Target: carboxymuconolactone decarboxylase-like domain-containing protein, from Bacteria: MKLQAAVVALLALMAMPSARTEESVAMTGSKPALTSADVRKVAPVLEAYTQNRLLGDVWKRPGLAPRDRSIVTLAALIARNQPIEMPYHFNLALDNGVKPREISEIITHLAFYAGWANAMSAVAVARDVFAARNIGAGELPAVSVTPLPLDEAAEAQRAAFVQEQFGASFPGVVQYTTDVLFRDLWLRPDLAPRDRSLVTVSALIANGQMAQLTPHLNRAMDNGLTQTEASEAITQLAFYVGWPNVFSAMPVAKDVFAKRPR

Starting binder, a 90-residue minibinder: SAAGAGLSERERIKLFFREMDEISKEGGFEDEYKRFVRAFFGDDDDEFRDAERALRRILRDIAGNTREIAEELNVAFAKLRRFRREYRRR

Computed backbone of the complex, before any changes:
Amino acid sequence: MKLQAAVVALLALMAMPSARTEESVAMTGSKPALTSADVRKVAPVLEAYTQNRLLGDVWKRPGLAPRDRSIVTLAALIARNQPIEMPYHFNLALDNGVKPREISEIITHLAFYAGWANAMSAVAVARDVFAARNIGAGELPAVSVTPLPLDEAAEAQRAAFVQEQFGASFPGVVQYTTDVLFRDLWLRPDLAPRDRSLVTVSALIANGQMAQLTPHLNRAMDNGLTQTEASEAITQLAFYVGWPNVFSAMPVAKDVFAKRPR
Amino acid sequence: SAAGAGLSERERIKLFFREMDEISKEGGFEDEYKRFVRAFFGDDDDEFRDAERALRRILRDIAGNTREIAEELNVAFAKLRRFRREYRRR
């Protein structure tokens, strides 16, 4: 108690408005839309669940590192366009070891999997968080990169299947699926394939896209996401995308787990 | 406490360094705090960002993960970063 109280008091002292009258505090990044006091005033039970179950329990569960829990949570917030919660979670992700270049790649990736406008909303929030932390261009991905190696045989099979099913009716979507998604975006090195897959799976669950979950969960596991980590990511998502979306995802994930080699 | 409610931002930053020195000894993270201090007054911005991240993680673990603590942590370190920029321009 004494150590905790000392740290809390010192942080509170630092955060108090100064004797200066002007808005000279860093303009960005640390103004949440809501406080715990606000939540208690309206929904005291929600505040108790937030502190005791979500932050005090779920975030401390073994089986998925805090860094990865931040990746899952950011993907959900971006995919659902929830800007009120984004500043808190961008800052927490940075503290949990998600790199600025990885956050940048997550936002970029989700332009394709959750929509351009949702990605732009995330850019607006991340801009202010990065500015407050003095994160500059040197910590961000280059536009032109040396791509990760492509498994040409696997990509040829994926592309042939999509071409056969949809090429006559949807040549544009098929073209950009190959040229932009799987020959460019997925090969960018600043977000590892396992992490890029974790983002994708999280966004699909967040938006109830069960038809796409099977192939992407298989891809995630091929890229190194373990069954335990996938299960914990889904536990995390229950609190950020809602129980019904998770219960829709669980039968699909169970089937994927059952059909994979041990 | 209310002690410091009348202090300027500069005075609060000085108090932060004084109190954190003692807290880090009590909390067993003196090495991490000293890394932060060296980086704060040093020329290596990448090292500063890494040292800050490490210290913030420790302080969050000690203080808790409420929204108020998260906001206060973010505001406190934004003020420290701004002061560092002004200090270095001299």

Every structure and every effect on binding described here is computed, a model's prediction that no experiment has yet tested.

## Trial 1: positions 23, 62, 63 and 71

Four replacements go in together: Ile23→Tyr, Ile62→Gly, Ala63→Gly and Glu71→Ala. In the starting binder, Ile23 on helix 2 rests against the target's Ala6. On helix 4, Ile62 covers the target's Leu3, Gln4 and Val7, while the backbone of Ala63 hydrogen-bonds to Gln4. Glu71, on helix 5, lies against the target's Pro32.

When it comes to this set, binding to the target is predicted to get worse, and the starting binder remains the baseline. The model cannot settle on a reliable placement for the new complex, so no new contacts can be read. A likely contributor is the pair of glycines, which remove side chain and loosen a helix, but the four changes are not separated.

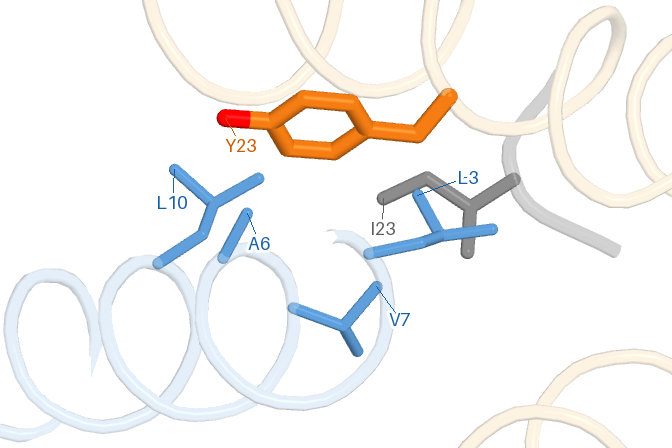
Ile23→Tyr, with the old side chain in gray, the new one in orange and the target's Leu3, Ala6, Val7 and Leu10 in blue. These views use one predicted model apiece and draw its polar contacts as dashes; only those that persist from model to model count as bonds in the text.

## Trial 2: position 68

The single replacement is Glu68→Thr, on helix 5. Glu68 reaches the start of a target helix, where its side chain hydrogen-bonds to Ser36 and to the backbone of Ser36 and Ala37.

With Thr68 tried there, binding to the target holds about steady, per model, and the baseline is unchanged. The shorter threonine keeps the hydrogen bond to the Ser36 side chain but loses those to the backbone. Nearby, the binder's Arg67 gains a hydrogen bond to the backbone of the target's Leu34, which may offset part of the loss.

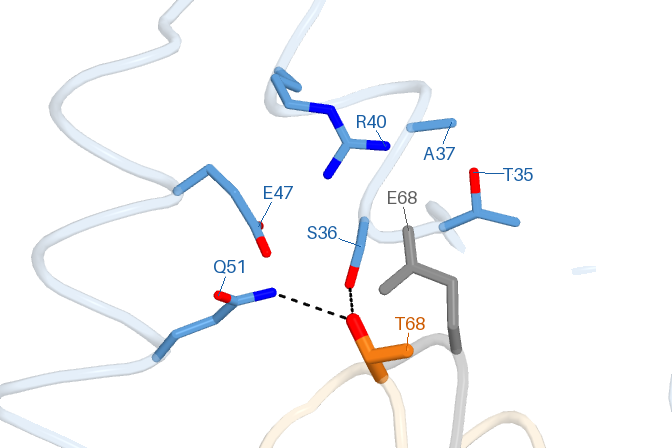
Glu68→Thr beside the target's Thr35, Ser36 and Ala37.

## Trial 3: positions 12, 70, 72 and 79

This trial combines Arg12→Leu, Ala70→Asn, Glu72→Gln and Lys79→Arg. Arg12, on helix 2, hydrogen-bonds to the backbone of the target's Met16 and Pro17 and lies along Leu13 and Met16. The other three are on helix 5: Ala70 touches Tyr88, Glu72 lies over Leu11, Ala12 and Ala15, and Lys79 hydrogen-bonds to the backbone of Met14 and Met16.

If these four replacements were made, binding of this binder to the target would probably be left about where it was. The baseline stays. Leu12 contacts the target's Leu13 and Ser18 but makes no hydrogen bonds. Asn70 adds one to Tyr88, while Gln72 and Arg79 reproduce the contacts of their predecessors. The gain at 70 may balance the loss at 12, though the set cannot show this.

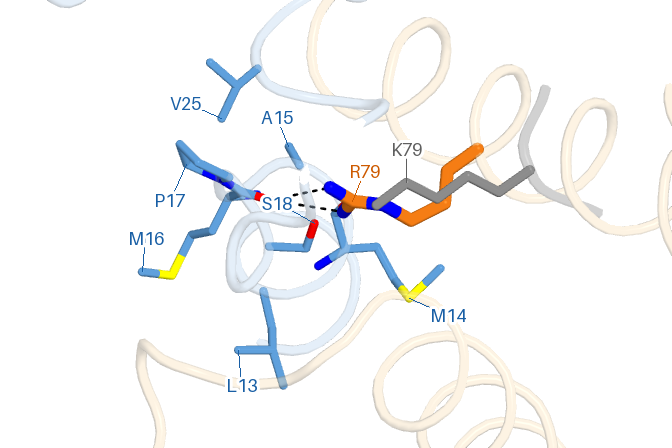
Lys79→Arg near the target's Met14, Met16 and Pro17.

## Trial 4: positions 23, 65, 76 and 87

Four replacements again: Ile23→Trp, Asn65→Trp, Ala76→Met and Tyr87→His. Ile23 rests on the target's Ala6. Asn65, in the loop before helix 5, only grazes Gln51 and Leu55. Ala76 touches Met14, and Tyr87 has no lasting contact with the target.

The verdict on this set is stabilizing for binding, by prediction, and all four replacements carry forward into a new baseline. Trp23 now covers the target's Leu3 as well as Ala6. Trp65 lies against Leu55, Trp59 and Leu92, and its backbone hydrogen-bonds to Tyr88. Met76 reaches Leu11 in addition to Met14. His87 still touches nothing. The probable reason is more nonpolar surface buried against a greasy part of the target, but no single replacement can claim the gain.

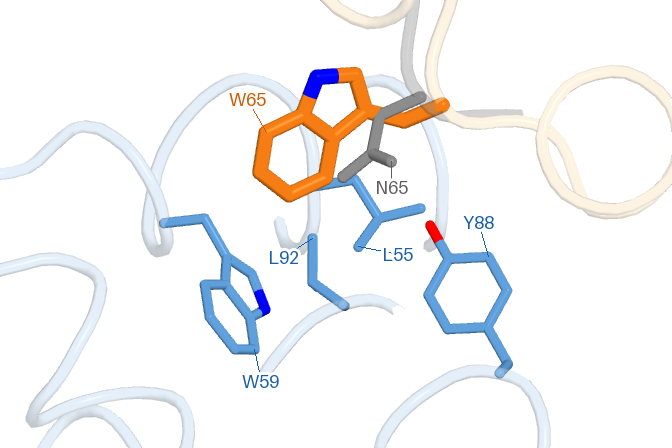
Asn65→Trp among the target's Leu55, Trp59, Tyr88 and Leu92.

## Trial 5: positions 2, 49, 65 and 70

The new baseline receives Ala2→Trp, Arg49→His, Trp65→Ile and Ala70→Lys. Ala2 barely meets the target's Met16. Arg49, on helix 4, forms a salt bridge with Glu139. Trp65 has the contacts just described, and Ala70 sits against Tyr88.

Under these replacements, the predicted affinity of this binder moves downward, so none is kept. The whole binder shifts on the target. His49 now hydrogen-bonds to the backbone of Leu94 and Val98, but Trp2, Ile65 and Lys70 find no steady partner, and the binder's Arg56 loses its salt bridge with the target's Asp95. New salt bridges from the binder's Asp46 and Asp50 evidently do not make up for what is lost. Which replacement drives the shift is unresolved.

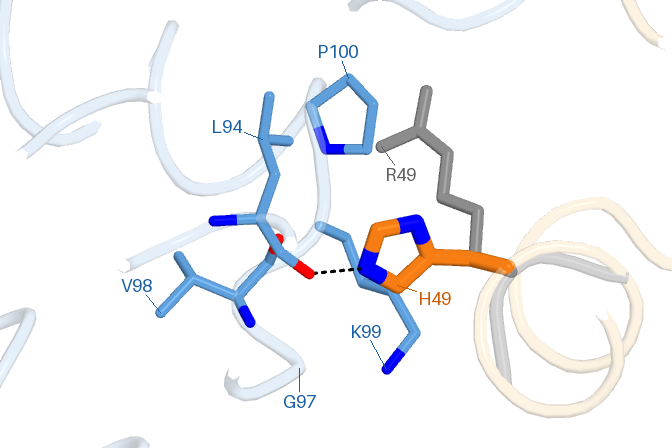
Arg49→His, with the old binder laid onto the new pose, near the target's Leu94, Gly97, Val98, Lys99 and Pro100.

## Trial 6: position 67

Arg67→Tyr is tested alone. Arg67, at the start of helix 5, lies across the target's Leu34, Thr35 and Tyr88, forms a salt bridge with Glu85, and hydrogen-bonds to Ser36 through its backbone.

Now, when it comes to Tyr67, binding to the target is predicted to get better, and the replacement joins the baseline. Tyrosine keeps the contacts with Leu34, Thr35 and Tyr88 and exchanges the salt bridge for a hydrogen bond to Glu85. An aromatic ring with a polar hydroxyl plausibly suits this mixed patch better than a charged, flexible chain does.

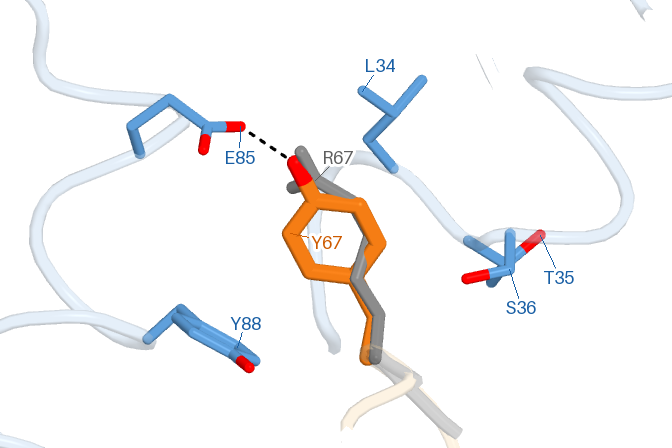
Arg67→Tyr with the target's Leu34, Thr35, Ser36, Glu85 and Tyr88.

## Trial 7: positions 40 and 79

Phe40→Leu and Lys79→Arg are made together. Phe40, on helix 3, has no steady contact with the target. Lys79 hydrogen-bonds to the backbone of the target's Met14 and Met16.

With both tried, binding to the target rises, per model, and both stay in the baseline. Yet the listed contacts do not explain the gain: Leu40 also touches nothing on the target, and Arg79 makes the same hydrogen bonds as lysine did. The two effects remain unseparated.

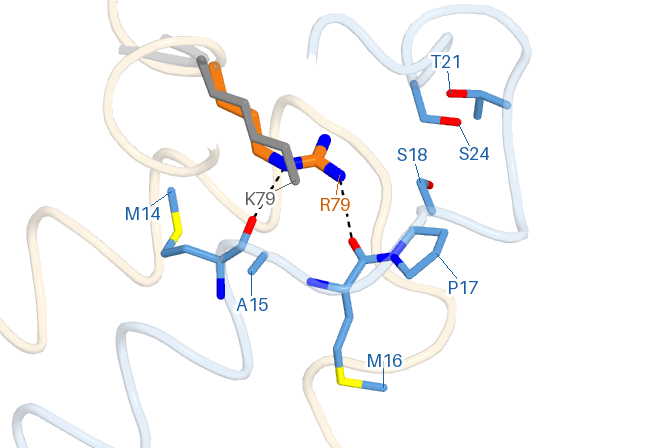
Lys79→Arg beside the target's Met14, Met16, Pro17 and Ser18.

## Trial 8: position 12

Arg12→Val is the only replacement. In this baseline, Arg12 hydrogen-bonds to the backbone of the target's Leu13, Met16 and Pro17 and lies against Met14 and Met16.

If this replacement were made, binding of this binder to the target would probably be compromised, so Arg12 stays. Valine touches only Met14. It is short and nonpolar, so the likely cost is the lost hydrogen bonding. Leucine at this position, in trial 3, lost those bonds too without a predicted penalty, but it is longer, kept two contacts and came with three other changes.

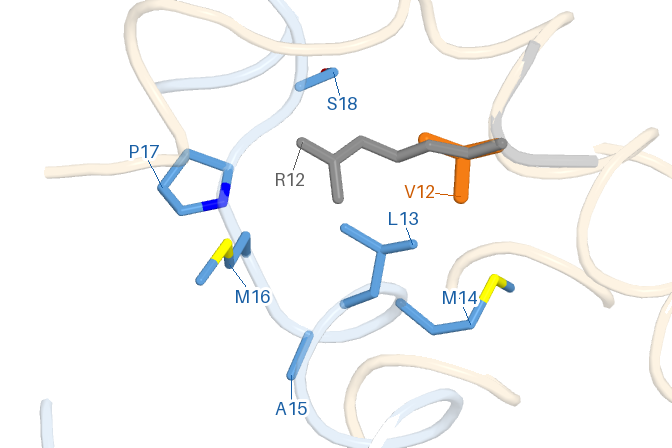
Arg12→Val near the target's Leu13, Met14, Met16 and Pro17.

## Trial 9: position 81

The replacement is Arg81→Ile, near the end of helix 5. Arg81 hydrogen-bonds to the backbone of the target's Ala132.

The verdict for this variant is about neutral for binding, again a prediction, and the baseline does not change. Ile81 gives up the hydrogen bond and instead lies against the target's Arg133 and Asn134. The binder's Arg56 also comes to rest on Arg133. New side-chain contact, with one less positive charge near Arg133, may compensate for the missing bond.

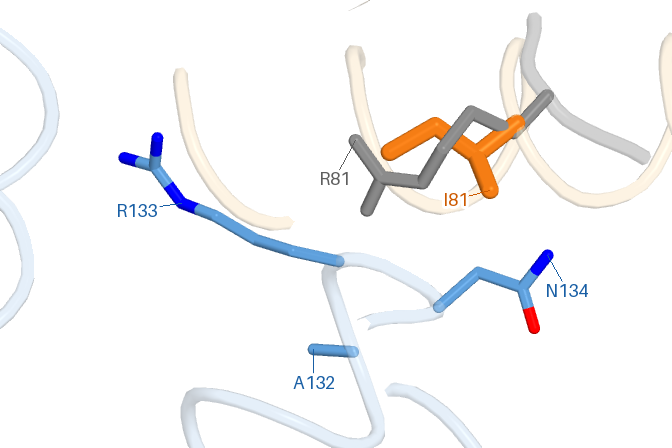
Arg81→Ile beside the target's Ala132, Arg133 and Asn134.

## Trial 10: position 75

Val75→Ala trims a side chain on helix 5 that rests against the target's Ala15.

Under this replacement, the predicted affinity of this binder hardly moves, and the baseline stands. Ala75 still touches Ala15. The binder's Arg79 and Leu80 gain contact with the target's Met14 as Arg12 loses it. Facing so small a target residue, the smaller side chain is probably enough.

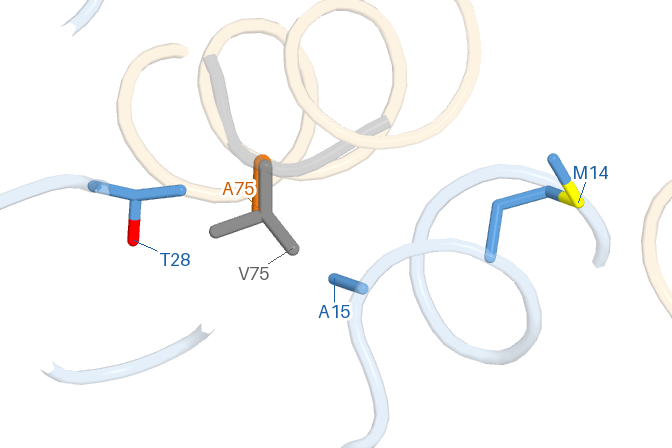
Val75→Ala near the target's Met14, Ala15 and Thr28.

## Trial 11: position 9

Glu9→Asn is made alone on helix 2, where Glu9 lies beside the target's Glu23.

For Asn9, binding to the target is predicted to stay about where it was, leaving the baseline as before. Asn9 has no steady contact with the target. Little is probably lost, since Glu9 and Glu23 are both negatively charged and make poor partners.

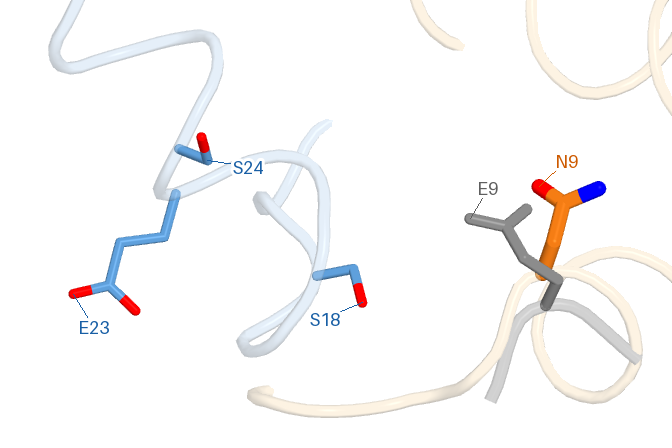
Glu9→Asn with the target's Ser18, Glu23 and Ser24.

## Trial 12: positions 72, 75 and 81

Glu72→Asp now joins two replacements seen before, Val75→Ala and Arg81→Ile. Glu72 covers the target's Leu11, Ala12 and Ala15; Val75 touches Ala15; Arg81 hydrogen-bonds to the backbone of Ala132.

With the three tried together, binding to the target rises, per model, and all three enter the baseline. Asp72 keeps Leu11 and Ala15, Ala75 keeps Ala15, and Ile81 again lies on Arg133 and Asn134. Elsewhere, the binder's Glu9 hydrogen-bonds to the target's Ser18, and Arg49 to the backbone of Arg133. Since Ala75 and Ile81 were each about neutral alone, the gain may come from Asp72 or from the combination; no trial isolates it.

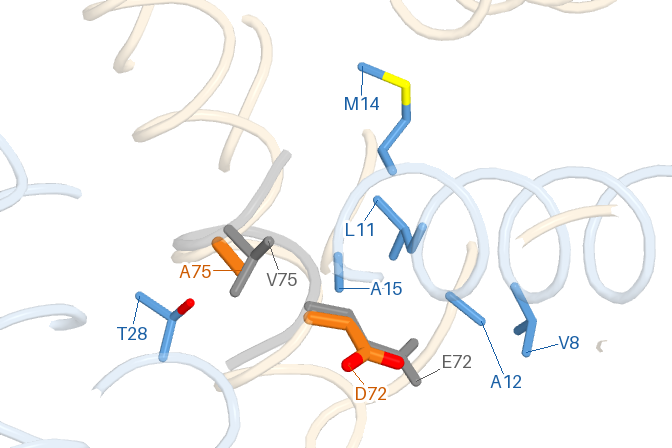
Glu72→Asp and Val75→Ala near the target's Leu11, Ala12, Met14 and Ala15.

## Trial 13: positions 60 and 85

Arg60→Tyr and Arg85→Thr are paired. Arg60, on helix 4, forms a salt bridge with the target's Asp95 and lies against Leu92. Arg85, on helix 5, hydrogen-bonds to Asn134.

If both were made, binding of this binder to the target would probably be severely compromised, and neither is kept. Tyr60 only brushes Tyr88, whereas Thr85 preserves the hydrogen bond to Asn134. The contacts therefore point toward the lost charge pairing with Asp95 as the likely cause, though the pair was never split.

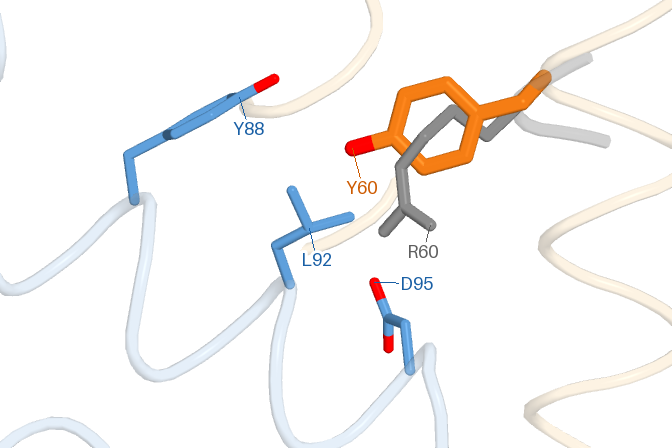
Arg60→Tyr with the target's Tyr88, Leu92 and Asp95.

## Trial 14: positions 62, 67 and 81

The three replacements are Ile62→Gly, Tyr67→Asp and Ile81→Leu. Ile62 covers the target's Leu3, Gln4 and Val7. Tyr67 lies among Leu34, Thr35, Ser36, Glu85 and Tyr88, with a hydrogen bond to Glu85. Ile81 rests on Arg133 and Asn134.

The verdict is strongly destabilizing for binding, as predicted, and the baseline is retained. The model finds no dependable placement, so the new side chains cannot be interpreted individually. Losing the bulk of Ile62 and putting a negative charge near Glu85 are both plausible contributors.

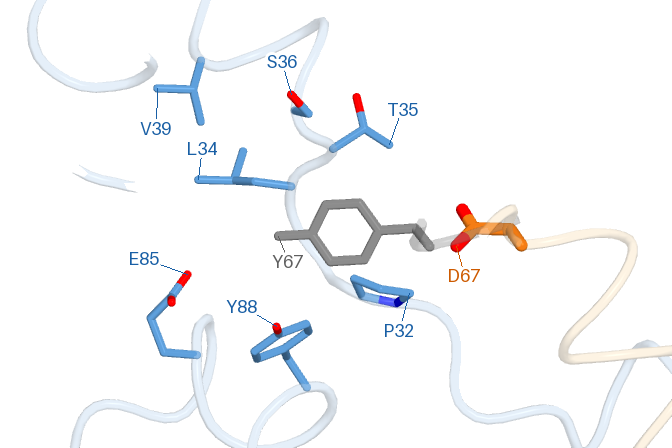
Tyr67→Asp near the target's Leu34, Thr35, Ser36, Glu85 and Tyr88.

## Trial 15: positions 23 and 63

Trp23→Tyr is combined with Ala63→Val. Trp23 covers the target's Leu3 and Ala6, while Ala63, on helix 4, lightly meets Gln4, Val7, Val8 and Leu11.

Under this pair, the predicted affinity of this binder moves downward, and Trp23 and Ala63 remain. Their own contacts do not explain it: Tyr23 touches Leu3, Ala6, Val7 and Leu10, and Val63 settles more firmly on Val7, Val8 and Leu11. Elsewhere, the binder's Met20 loses Leu10 and Arg57 loses Asp95, so a small readjustment may be responsible.

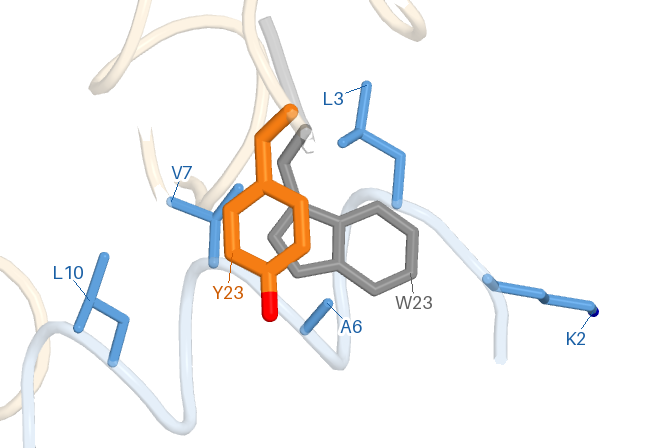
Trp23→Tyr with the target's Leu3, Ala6, Val7 and Leu10.

## Trial 16: positions 52, 74, 79 and 81

Four replacements are combined: Glu52→Gln, Asn74→Phe, Arg79→His and Ile81→Val. Glu52 barely meets the target's Arg133, and Asn74 touches Asn91. Arg79 hydrogen-bonds to Ser18 and to the backbone of Met14 and Met16. Ile81 lies on Arg133 and Asn134.

When it comes to this set, binding to the target is predicted to get far worse, and none is adopted. With no trustworthy placement of the complex, the new contacts are unknown. Histidine is shorter than arginine and may not span the same hydrogen bonds, but the blame cannot be assigned.

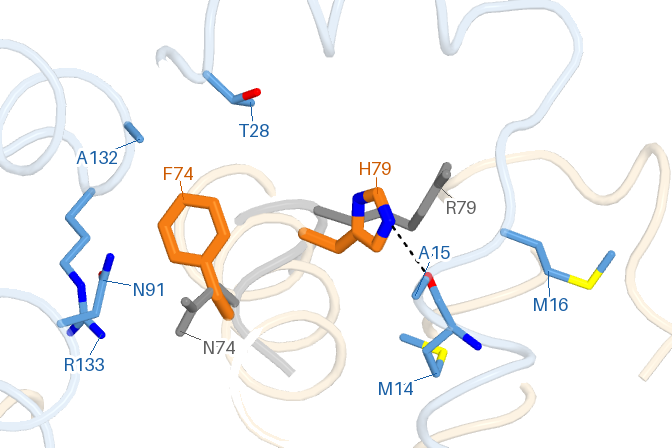
Arg79→His and Asn74→Phe near the target's Met14, Met16, Asn91 and Arg133.

## The final design

The best design overall is the baseline set in trial 12, predicted to bind far better than the starting binder: SAAGAGLSERERIKLFFREMDEWSKEGGFEDEYKRFVRALFGDDDDEFRDAERALRRILRDIAGWTYEIAEDLNAMFARLIRFRREHRRR

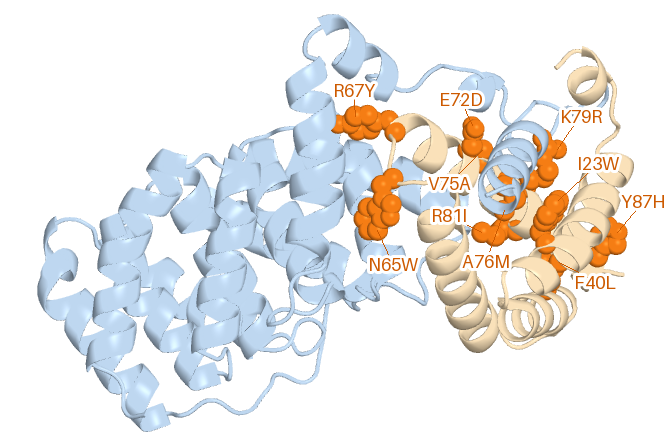
The whole final complex, with the target in pale blue, the binder in pale orange and the side chains that differ from the start as orange spheres.

## What this target wants from a binder

The predictions favor a nonpolar face laid against the target's first helix. Binder positions 15, 16, 20, 23, 62, 69, 73 and 76 meet residues between Leu3 and Met14 there, and want greasy side chains. Tryptophan at 23 and methionine at 76 arrived in a favorable group; tyrosine at 23 appeared only in two unfavorable ones. Glycine at 62 is best avoided, as both sets containing it lost a reliable placement. Position 75 needs only something small.

Where that helix ends, the predictions favor long side chains that can hydrogen-bond to the target's backbone: arginine at 12, and lysine or arginine at 79. Valine at 12 was unfavorable by itself.

Around Asp95, positive charge is favored at 53, 56, 57 and 60, and Arg49 similarly answers Glu139. The replacements at 49 and 60 fared badly, but always in company.

Near Glu85 and Tyr88, tyrosine at 67 has the clearest support, because it was favorable alone. Tryptophan at 65 fits beside it, though its share of the gain is unproven. A negative charge at 67 looks unwise. Position 68 tolerates threonine, and 81 accepts either arginine or isoleucine.